Edits to an antibody Fv against a cyanobacterial ATPase

The target was an ATPase from Cyanophyceae, possibly a single domain of it: MLTLEEGLAIVEQILPQGCLNKAQKIIFRSSWGGQSYHEIARAFDYDYGYIKDTGSKLWQLLTEILGEKVTKLNFKGVLQRYVKLKTGNEGFLAS

The starting heavy and light chains, each numbered sequentially, were: VH: QVQLQQSGTELVMPGASVKMSCKASGYTITDYTTHWVKQRPGQGLEWIGSILPGFGIISHNEKFKGKATLTVDESSSTAYMQLSSLTSEDSAVYFCSRSLLFSGGFEYWGQGTSVTVSS VL: DIVLTQSPAILSVSPGERVSFSCRASQNVFRFLHWYQQRTNESPRLIIKYATTLESGIPSRFSGSGSGTDFTLSINSVESEDIADYYCQQDYKLPFTFGGGTKLELK

A model of the two together, with the target as the first chain:
Amino acid sequence: MLTLEEGLAIVEQILPQGCLNKAQKIIFRSSWGGQSYHEIARAFDYDYGYIKDTGSKLWQLLTEILGEKVTKLNFKGVLQRYVKLKTGNEGFLAS
Amino acid sequence: QVQLQQSGTELVMPGASVKMSCKASGYTITDYTTHWVKQRPGQGLEWIGSILPGFGIISHNEKFKGKATLTVDESSSTAYMQLSSLTSEDSAVYFCSRSLLFSGGFEYWGQGTSVTVSS
Amino acid sequence: DIVLTQSPAILSVSPGERVSFSCRASQNVFRFLHWYQQRTNESPRLIIKYATTLESGIPSRFSGSGSGTDFTLSINSVESEDIADYYCQQDYKLPFTFGGGTKLELK
């Protein structure tokens, strides 16, 4: 099972620009913990509309990169499948 | 500066095994994926398998399961590939290469190890 | 397995000409397609990653385009040092596969 830090590292390795910006990281980390856009905006003193729009664009970007639809609710599962596609379900060193 | 240095040419008999090495310098071998690629004379490239030692992951092309065994010795910063039950079809140049952990193209390559299986 | 079909097998051009290499995938690989150059008796060298991104140290006369199943590598003014075999490769899913290659030669 992927950790938050592993998931973030994978995303930043495959991004064209090589990293997420500050708001994108906050959205990624907080969404990993199950927080809503409303909760994220309040916790970090951001405008709700900005957080929602930035999150939507983040999932759209990941959809284009990862080859399947990514949403705030499914992105953890999508990243786990990405690792399986690249590793063929061989979890640890089997040989 | 990143470098992959491979072991030298092998001339071997059919049915034997060979173990070749790929020494990594200029980076921490467990932070990257090491790949092995076959090229027969005058032919294209064929992916054999990959090892991600920091995650304990080995992936094989199904064609090479049972033929190729991939390992890494972290203390010597060296990746190894052993080919077993050699036939004339195994005569090729074998490259090791490096990528980021989960993709990004094979960005550094060793110089290749030539294996010739005598008939 | 994802089959990558490169065409043509051989490109013969004069120095200074523009050349394009084709790679077609048997299924969608999105942007997970990379291009390599291999000169005679040398190791492959990564030139384009993720279909379009020029690898550091590669001359700007090289460019890549496409996504999904249809990909193109271009050299806008061929130089003698570009004489090599060119391969596309996908790492979208296992097994990772290479195209059959296109040989670039001078007329």
């Amino acid at each position: 099972m992927l950790t938050l830090e592993e998931g973030l590292a994978i995303v930043e390795q495959i991004l064209p620009q090589g990293c997420l910006n500050k708001a994108q990281k906050i959205i990624f980390r907080s969404s990993w913990g199950g927080q809503s856009y409303h909760e994220i905006a309040r916790a970090f003193d951001y405008d709700y509309g900005y957080i929602k729009d930035t999150g939507s664009k983040l999932w759209q970007l990941l959809t284009e990169i990862l080859g399947e639809k990514v949403t705030k609710l499914n992105f953890k599962g999508v990243l786990q499948r990405y690792v399986k596609l690249k590793t063929g379900n061989e979890g640890f060193l089997a040989s | 500066q990143v470098q992959l240095q491979q072991s030298g040419t092998e001339l071997v008999m059919p049915g034997a095994s060979v173990k070749m090495s790929c020494k990594a310098s200029g980076y921490t071998i467990t932070d990257y994926t090491t790949h092995w690629v076959k090229q027969r004379p005058g032919q294209g490239l064929e992916w054999i398998g990959s090892i991600l030692p920091g995650f304990g992951i080995i992936s094989h092309n199904e064609k090479f399961k049972g033929k190729a065994t991939l390992t890494v010795d972290e203390s010597s910063s060296t990746a190894y590939m052993q080919l077993s039950s050699l036939t004339s079809e195994d005569s090729a140049v074998y490259f090791c290469s490096r990528s980021l952990l989960f993709s990004g193209g094979f960005e550094y390559w060793g110089q290749g190890t030539s294996v010739t299986v005598s008939s | 397995d994802i089959v990558l079909t490169q065409s043509p097998a051989i490109l013969s051009v004069s120095p200074g000409e523009r050349v394009s290499f084709s790679c077609r995938a048997s299924q969608n690989v999105f942007r997970f397609l990379h291009w390599y150059q291999q000169r005679t008796n040398e190791s492959p060298r990564l030139i384009i990653k993720y279909a379009t991104t020029l690898e550091s140290g590669i001359p700007s006369r090289f460019s890549g385009s496409g996504s999904g199943t249809d990909f193109t590598l271009s050299i806008n003014s061929v130089e003698s040092e570009d004489i090599a075999d060119y391969y596309c490769q996908q790492d979208y899913k296992l097994p990772f596969t290479f195209g059959g290659g296109t040989k670039l030669e001078l007329k």

Every structure and every effect on binding described here was predicted by computer rather than measured.

Relative to the starting design, light Asp91→Leu + light Tyr92→Trp gave a far poorer predicted binder. Light Asp91 had formed a salt bridge with target Lys86, both original residues had hydrogen-bonded to that lysine through their backbones, and light Tyr92 had rested against target Leu85. The mutant could not be placed reliably on the target, so neither edit could be blamed alone.

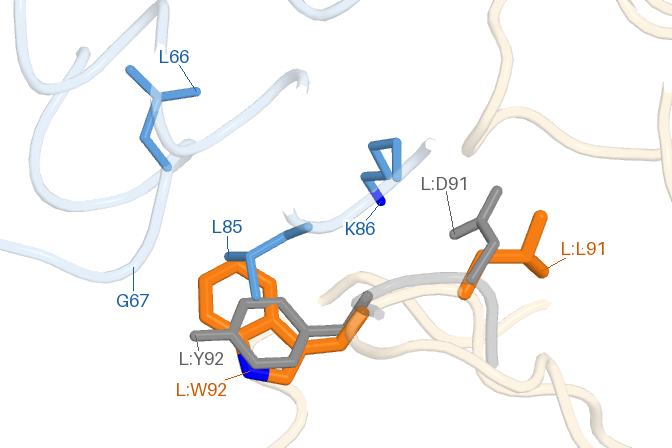
Light Asp91→Leu + light Tyr92→Trp is overlaid on the earlier pose near target Leu66, Leu85 and Lys86, with old side chains gray, new ones orange and target residues blue. Throughout, dashed lines are the polar contacts of just the one model drawn; the discussion ignores those that don't recur across predictions.

The heavy Phe55→Trp mutant looked like an improvement in the prediction and became the incumbent. The phenylalanine in CDR-H2 had touched target Glu6, whereas the larger indole also reached Ile10, probably covering more of the helix's nonpolar surface. Heavy Leu101 gained contact with target Ala9, and heavy Ser103 a backbone hydrogen bond to target Gln13. The salt bridge from light Asp91 disappeared, which suggested it was dispensable.

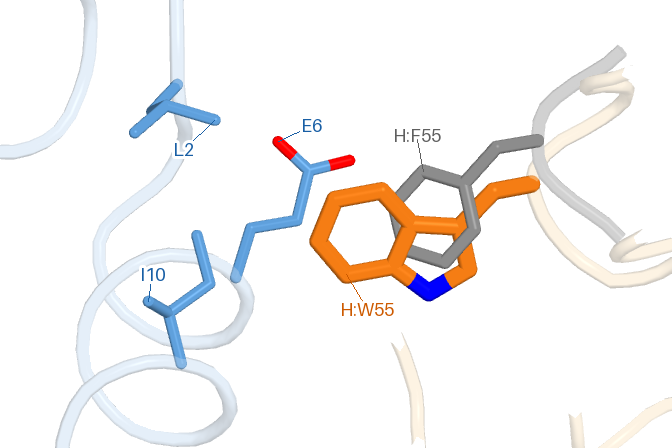
Heavy Phe55→Trp is shown with target Leu2, Glu6 and Ile10.

As a variant of the incumbent, heavy Ser59→His was predicted to bind much more weakly. The serine had only grazed target Lys86 and Thr87, and with histidine no dependable pose emerged. A ring may have been hard to accommodate here, though there were no new contacts to check that against.

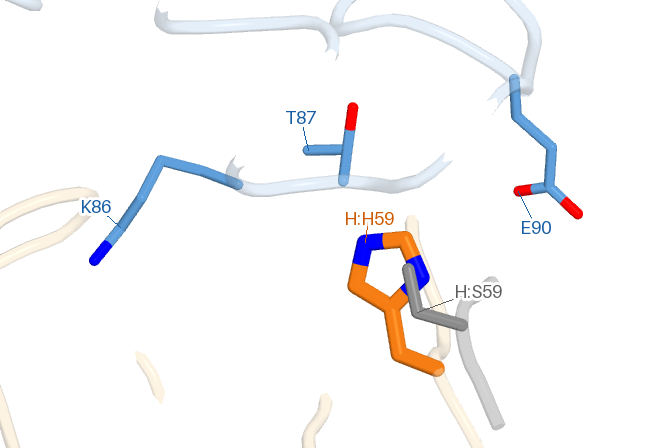
Heavy Ser59→His is shown with target Lys86, Thr87 and Glu90.

With heavy Leu100→His + light Tyr92→Trp, the modelled complex seemed more tightly bound, and both edits were carried forward. Heavy His100 lay against target Gln13, as the leucine had. Light Trp92 kept the contact with target Leu85 and the backbone hydrogen bond to Lys86, and added packing on Leu66 and Tyr82. That broader nonpolar contact was a plausible source of the gain, but the edits were not separated. Tryptophan's acceptability here did cast suspicion on light Asp91→Leu in the first mutant.

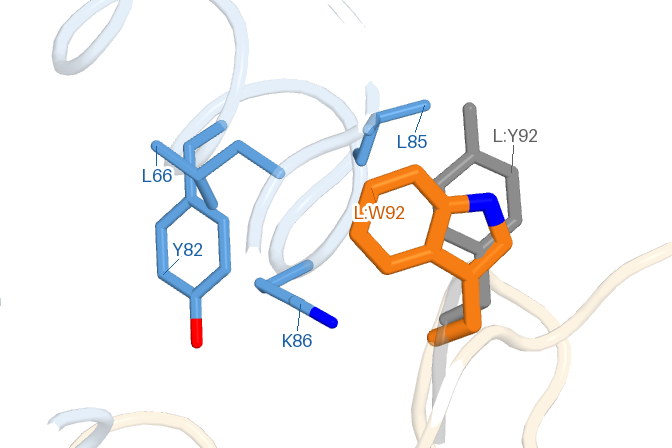
Light Tyr92→Trp is shown with target Leu66, Tyr82, Leu85 and Lys86.

Light Phe30→Arg made a better predicted binder than the incumbent and was kept. The phenylalanine in CDR-L1 had leaned on target Gly67, while the arginine packed against Leu66 and hydrogen-bonded to its backbone. Helix ends often expose carbonyl oxygens, so a long, flexible donor probably suited this spot. Across the interface, heavy Gly56 and Ser59 gained backbone hydrogen bonds to target Leu93 and Glu90, respectively.

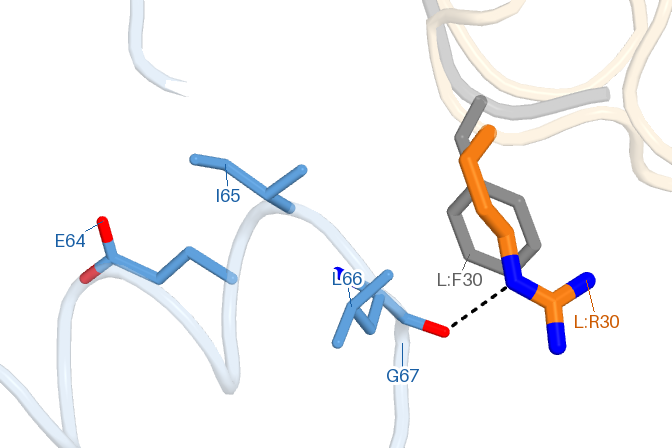
Light Phe30→Arg is shown with target Glu64, Ile65, Leu66 and Gly67.

The heavy Trp55→Asn mutant looked like a large step backward in the model. The tryptophan had covered target Leu2, Glu6 and Ile10, but the small, polar asparagine found no lasting partner. Neighboring heavy residues 56 to 58 also lost their hold on target Thr87 and Leu93, suggesting that the indole helped seat the whole loop.

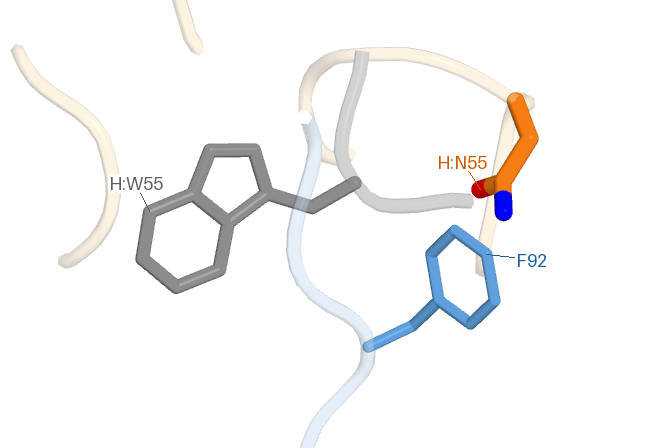
Heavy Trp55→Asn is shown near target Phe92, with the old binder overlaid on the new pose.

The light Lys93→Tyr variant was computed to bind about as well as the incumbent and was not adopted. Both side chains lay against target Leu85. Apparently the lysine's hydrocarbon stretch served as well as a ring.

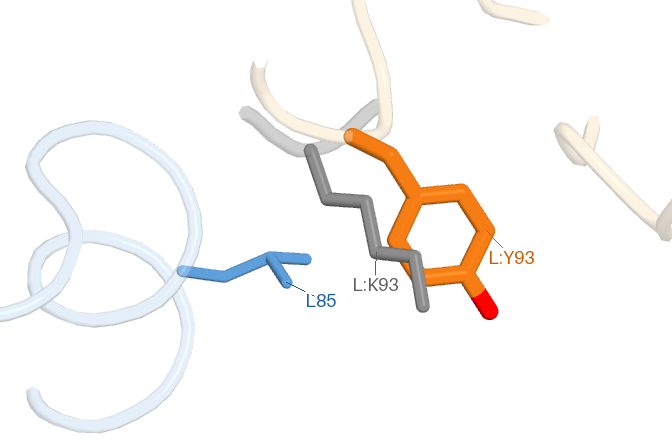
Light Lys93→Tyr is shown with target Leu85.

With heavy Gly56→Asp, the predicted complex seemed about as tightly bound, and glycine stayed. Its backbone hydrogen bond to the backbone of target Leu93 vanished, and the aspartate made no persistent contact. Heavy Ile58 also left Leu93, while heavy Trp55 picked up target Phe92. Either the new packing compensated or the grip on the target's tail mattered little.

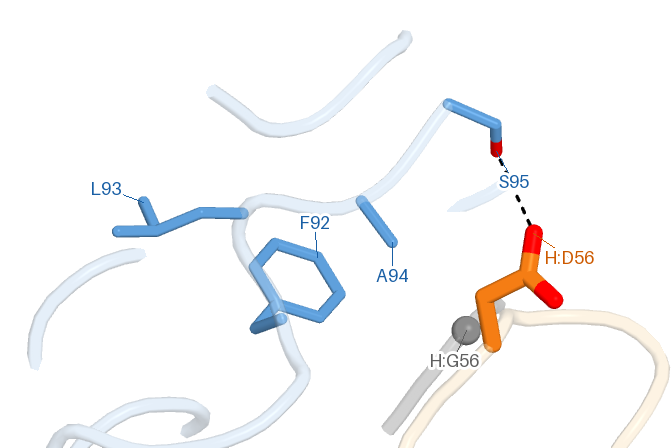
Heavy Gly56→Asp is shown with target Phe92, Leu93, Ala94 and Ser95.

Relative to the incumbent, light Phe32→Met + light Tyr50→Gln gave a poorer predicted binder. Light Phe32 had packed against target Ile14, Ile65 and Tyr82, whereas methionine merely brushed that area. Light Tyr50 had hydrogen-bonded to the backbone of target Gln13, and glutamine held no stable contact. A flexible chain probably filled the nonpolar patch less well than a ring, but either edit could have caused the decline.

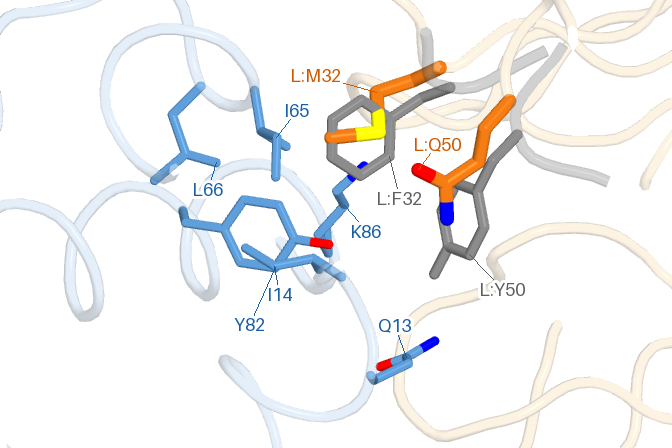
Light Phe32→Met + light Tyr50→Gln is shown with target Gln13, Ile14, Ile65, Leu66, Tyr82 and Lys86.

The heavy Gly104→Ala mutant looked like a wash in the prediction and was set aside. Glycine had scarcely reached target Gln13, and the added methyl group packed against it. Heavy His100 and Leu101 also gained contacts with that glutamine, while heavy Ser59 lost its bond to target Glu90. Extra contact did not translate into a better design.

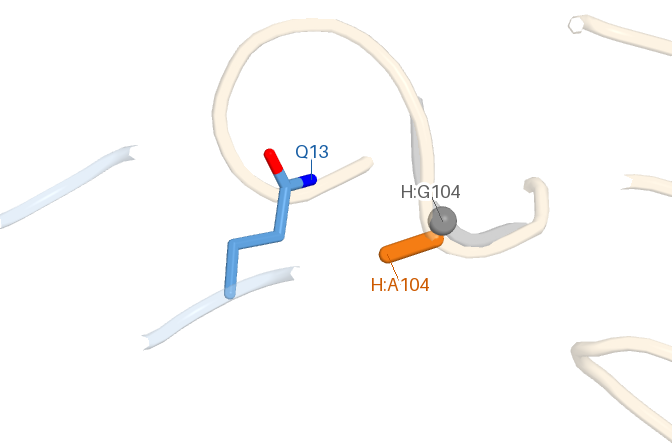
Heavy Gly104→Ala is shown with target Gln13.

As a variant of the incumbent, heavy Phe102→Asn was a far weaker binder in the model. This CDR-H3 phenylalanine had nestled among target Ile10, Val83, Lys86 and Thr87, and asparagine retained only Lys86. A short amide presumably could not fill a largely nonpolar site between helices.

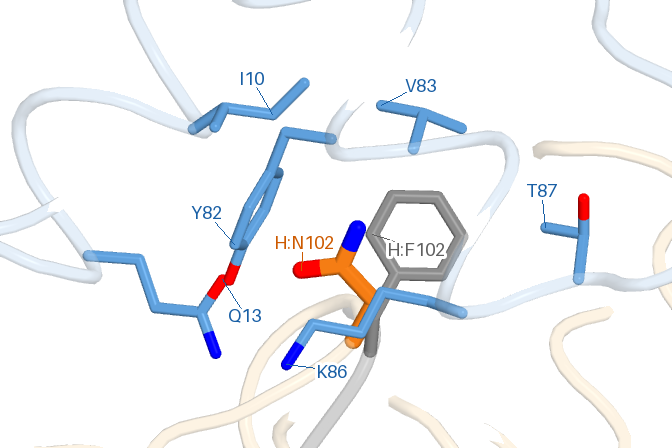
Heavy Phe102→Asn is shown with target Ile10, Gln13, Tyr82, Val83, Lys86 and Thr87.

With light Phe32→Asn + light Lys93→Trp, the computed complex seemed much more loosely bound. Light Asn32 gave up the packing on target Ile14, Ile65 and Tyr82 and only skimmed Lys86. Light Arg30 and Tyr50 lost their hydrogen bonds to the target backbone. Light Trp93 still touched target Leu85, as lysine and tyrosine had, so position 32 was the likelier cause, although it was not changed alone.

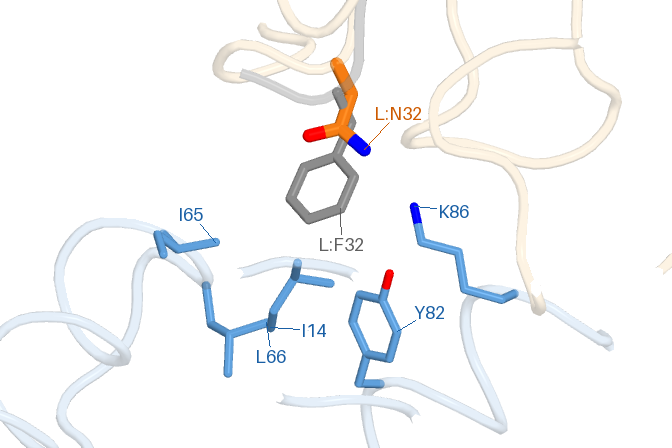
Light Phe32→Asn is shown with target Ile14, Ile65, Leu66, Tyr82 and Lys86.

Reverting with heavy Trp55→Phe made a poorer predicted binder than the incumbent. The smaller ring kept target Glu6 but lost Leu2 and Ile10, and heavy Leu101 lost target Ala9. The decline was milder than with asparagine, consistent with this position rewarding a large aromatic surface.

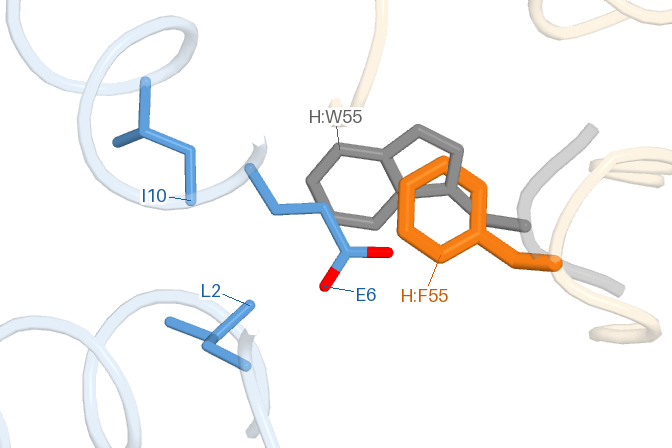
Heavy Trp55→Phe is shown with target Leu2, Glu6 and Ile10.

The heavy Ile58→Phe + heavy Ser59→His mutant looked like a major setback in the prediction. Heavy Ile58 had packed on target Leu93, and phenylalanine found no consistent contact. Heavy His59 touched target Thr87 and hydrogen-bonded to its backbone, but the serine's backbone bond to target Glu90 was gone, as was a salt bridge between heavy Lys65 and Glu90. Histidine had already fared badly alone, so it may have disturbed the fit along this stretch despite making contacts of its own.

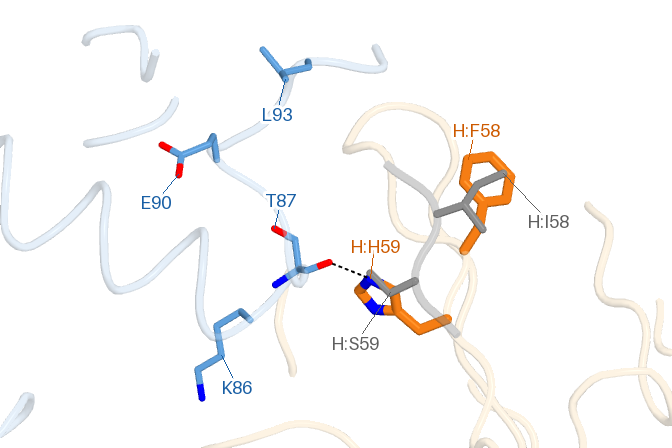
Heavy Ile58→Phe + heavy Ser59→His is shown with target Lys86, Thr87, Glu90 and Leu93.

The light Leu94→Val variant was predicted to be a stronger binder and replaced the incumbent. Like leucine, valine packed on target Lys86 and Thr87 and hydrogen-bonded backbone to backbone with Leu85. Light Phe32 gained target Lys86, while light Trp92 lost target Tyr82 and light Tyr50 lost its bond to target Gln13. These contacts did not clearly explain the gain.

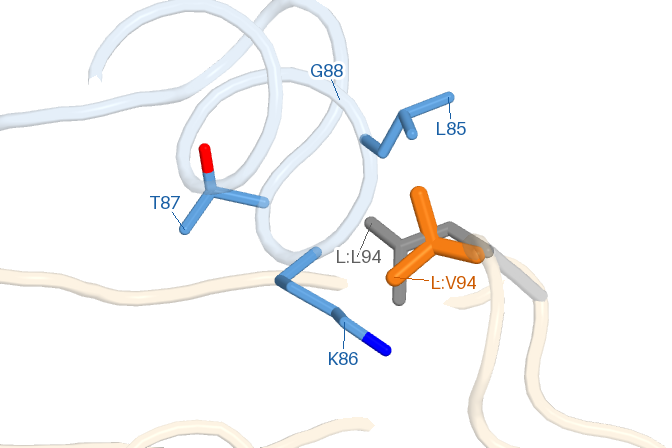
Light Leu94→Val is shown with target Leu85, Lys86, Thr87 and Gly88.

The best design overall carried heavy Phe55→Trp + heavy Leu100→His + light Phe30→Arg + light Tyr92→Trp + light Leu94→Val. It had a confidently modelled interface and was predicted to bind far better than the start.

Its sequences were: VH: QVQLQQSGTELVMPGASVKMSCKASGYTITDYTTHWVKQRPGQGLEWIGSILPGWGIISHNEKFKGKATLTVDESSSTAYMQLSSLTSEDSAVYFCSRSHLFSGGFEYWGQGTSVTVSS VL: DIVLTQSPAILSVSPGERVSFSCRASQNVRRFLHWYQQRTNESPRLIIKYATTLESGIPSRFSGSGSGTDFTLSINSVESEDIADYYCQQDWKVPFTFGGGTKLELK

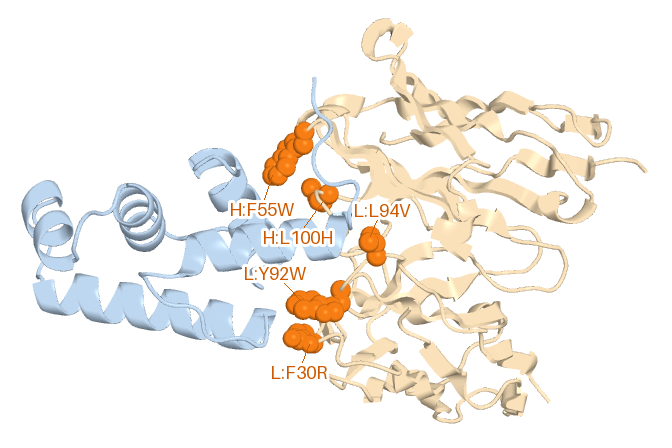
The final complex is shown with the target pale blue, the binder pale orange and the side chains that differ from the start as orange spheres.

Taken together, the predictions favored aromatic side chains on the target's nonpolar helical surfaces: tryptophan at heavy 55 over Glu6 and Ile10, and phenylalanine at heavy 102 against Ile10 and Val83. With support only from paired edits, they also favored phenylalanine at light 32 against Ile14, Ile65 and Tyr82, and tryptophan at light 92 against Leu66 and Leu85, the latter alongside histidine at heavy 100. They preferred arginine at light 30, bonding to the backbone of target Leu66, and compact residues beside target Thr87, namely serine at heavy 59 and valine at light 94. Backbone hydrogen bonds from CDR-L3 to target Leu85 and Lys86 persisted in the best design, while the edits tried singly at light 93, heavy 56 and heavy 104 made little difference. The changes to avoid, by these predictions, were small polar residues in place of the central aromatics, histidine at heavy 59 and probably leucine at light 91.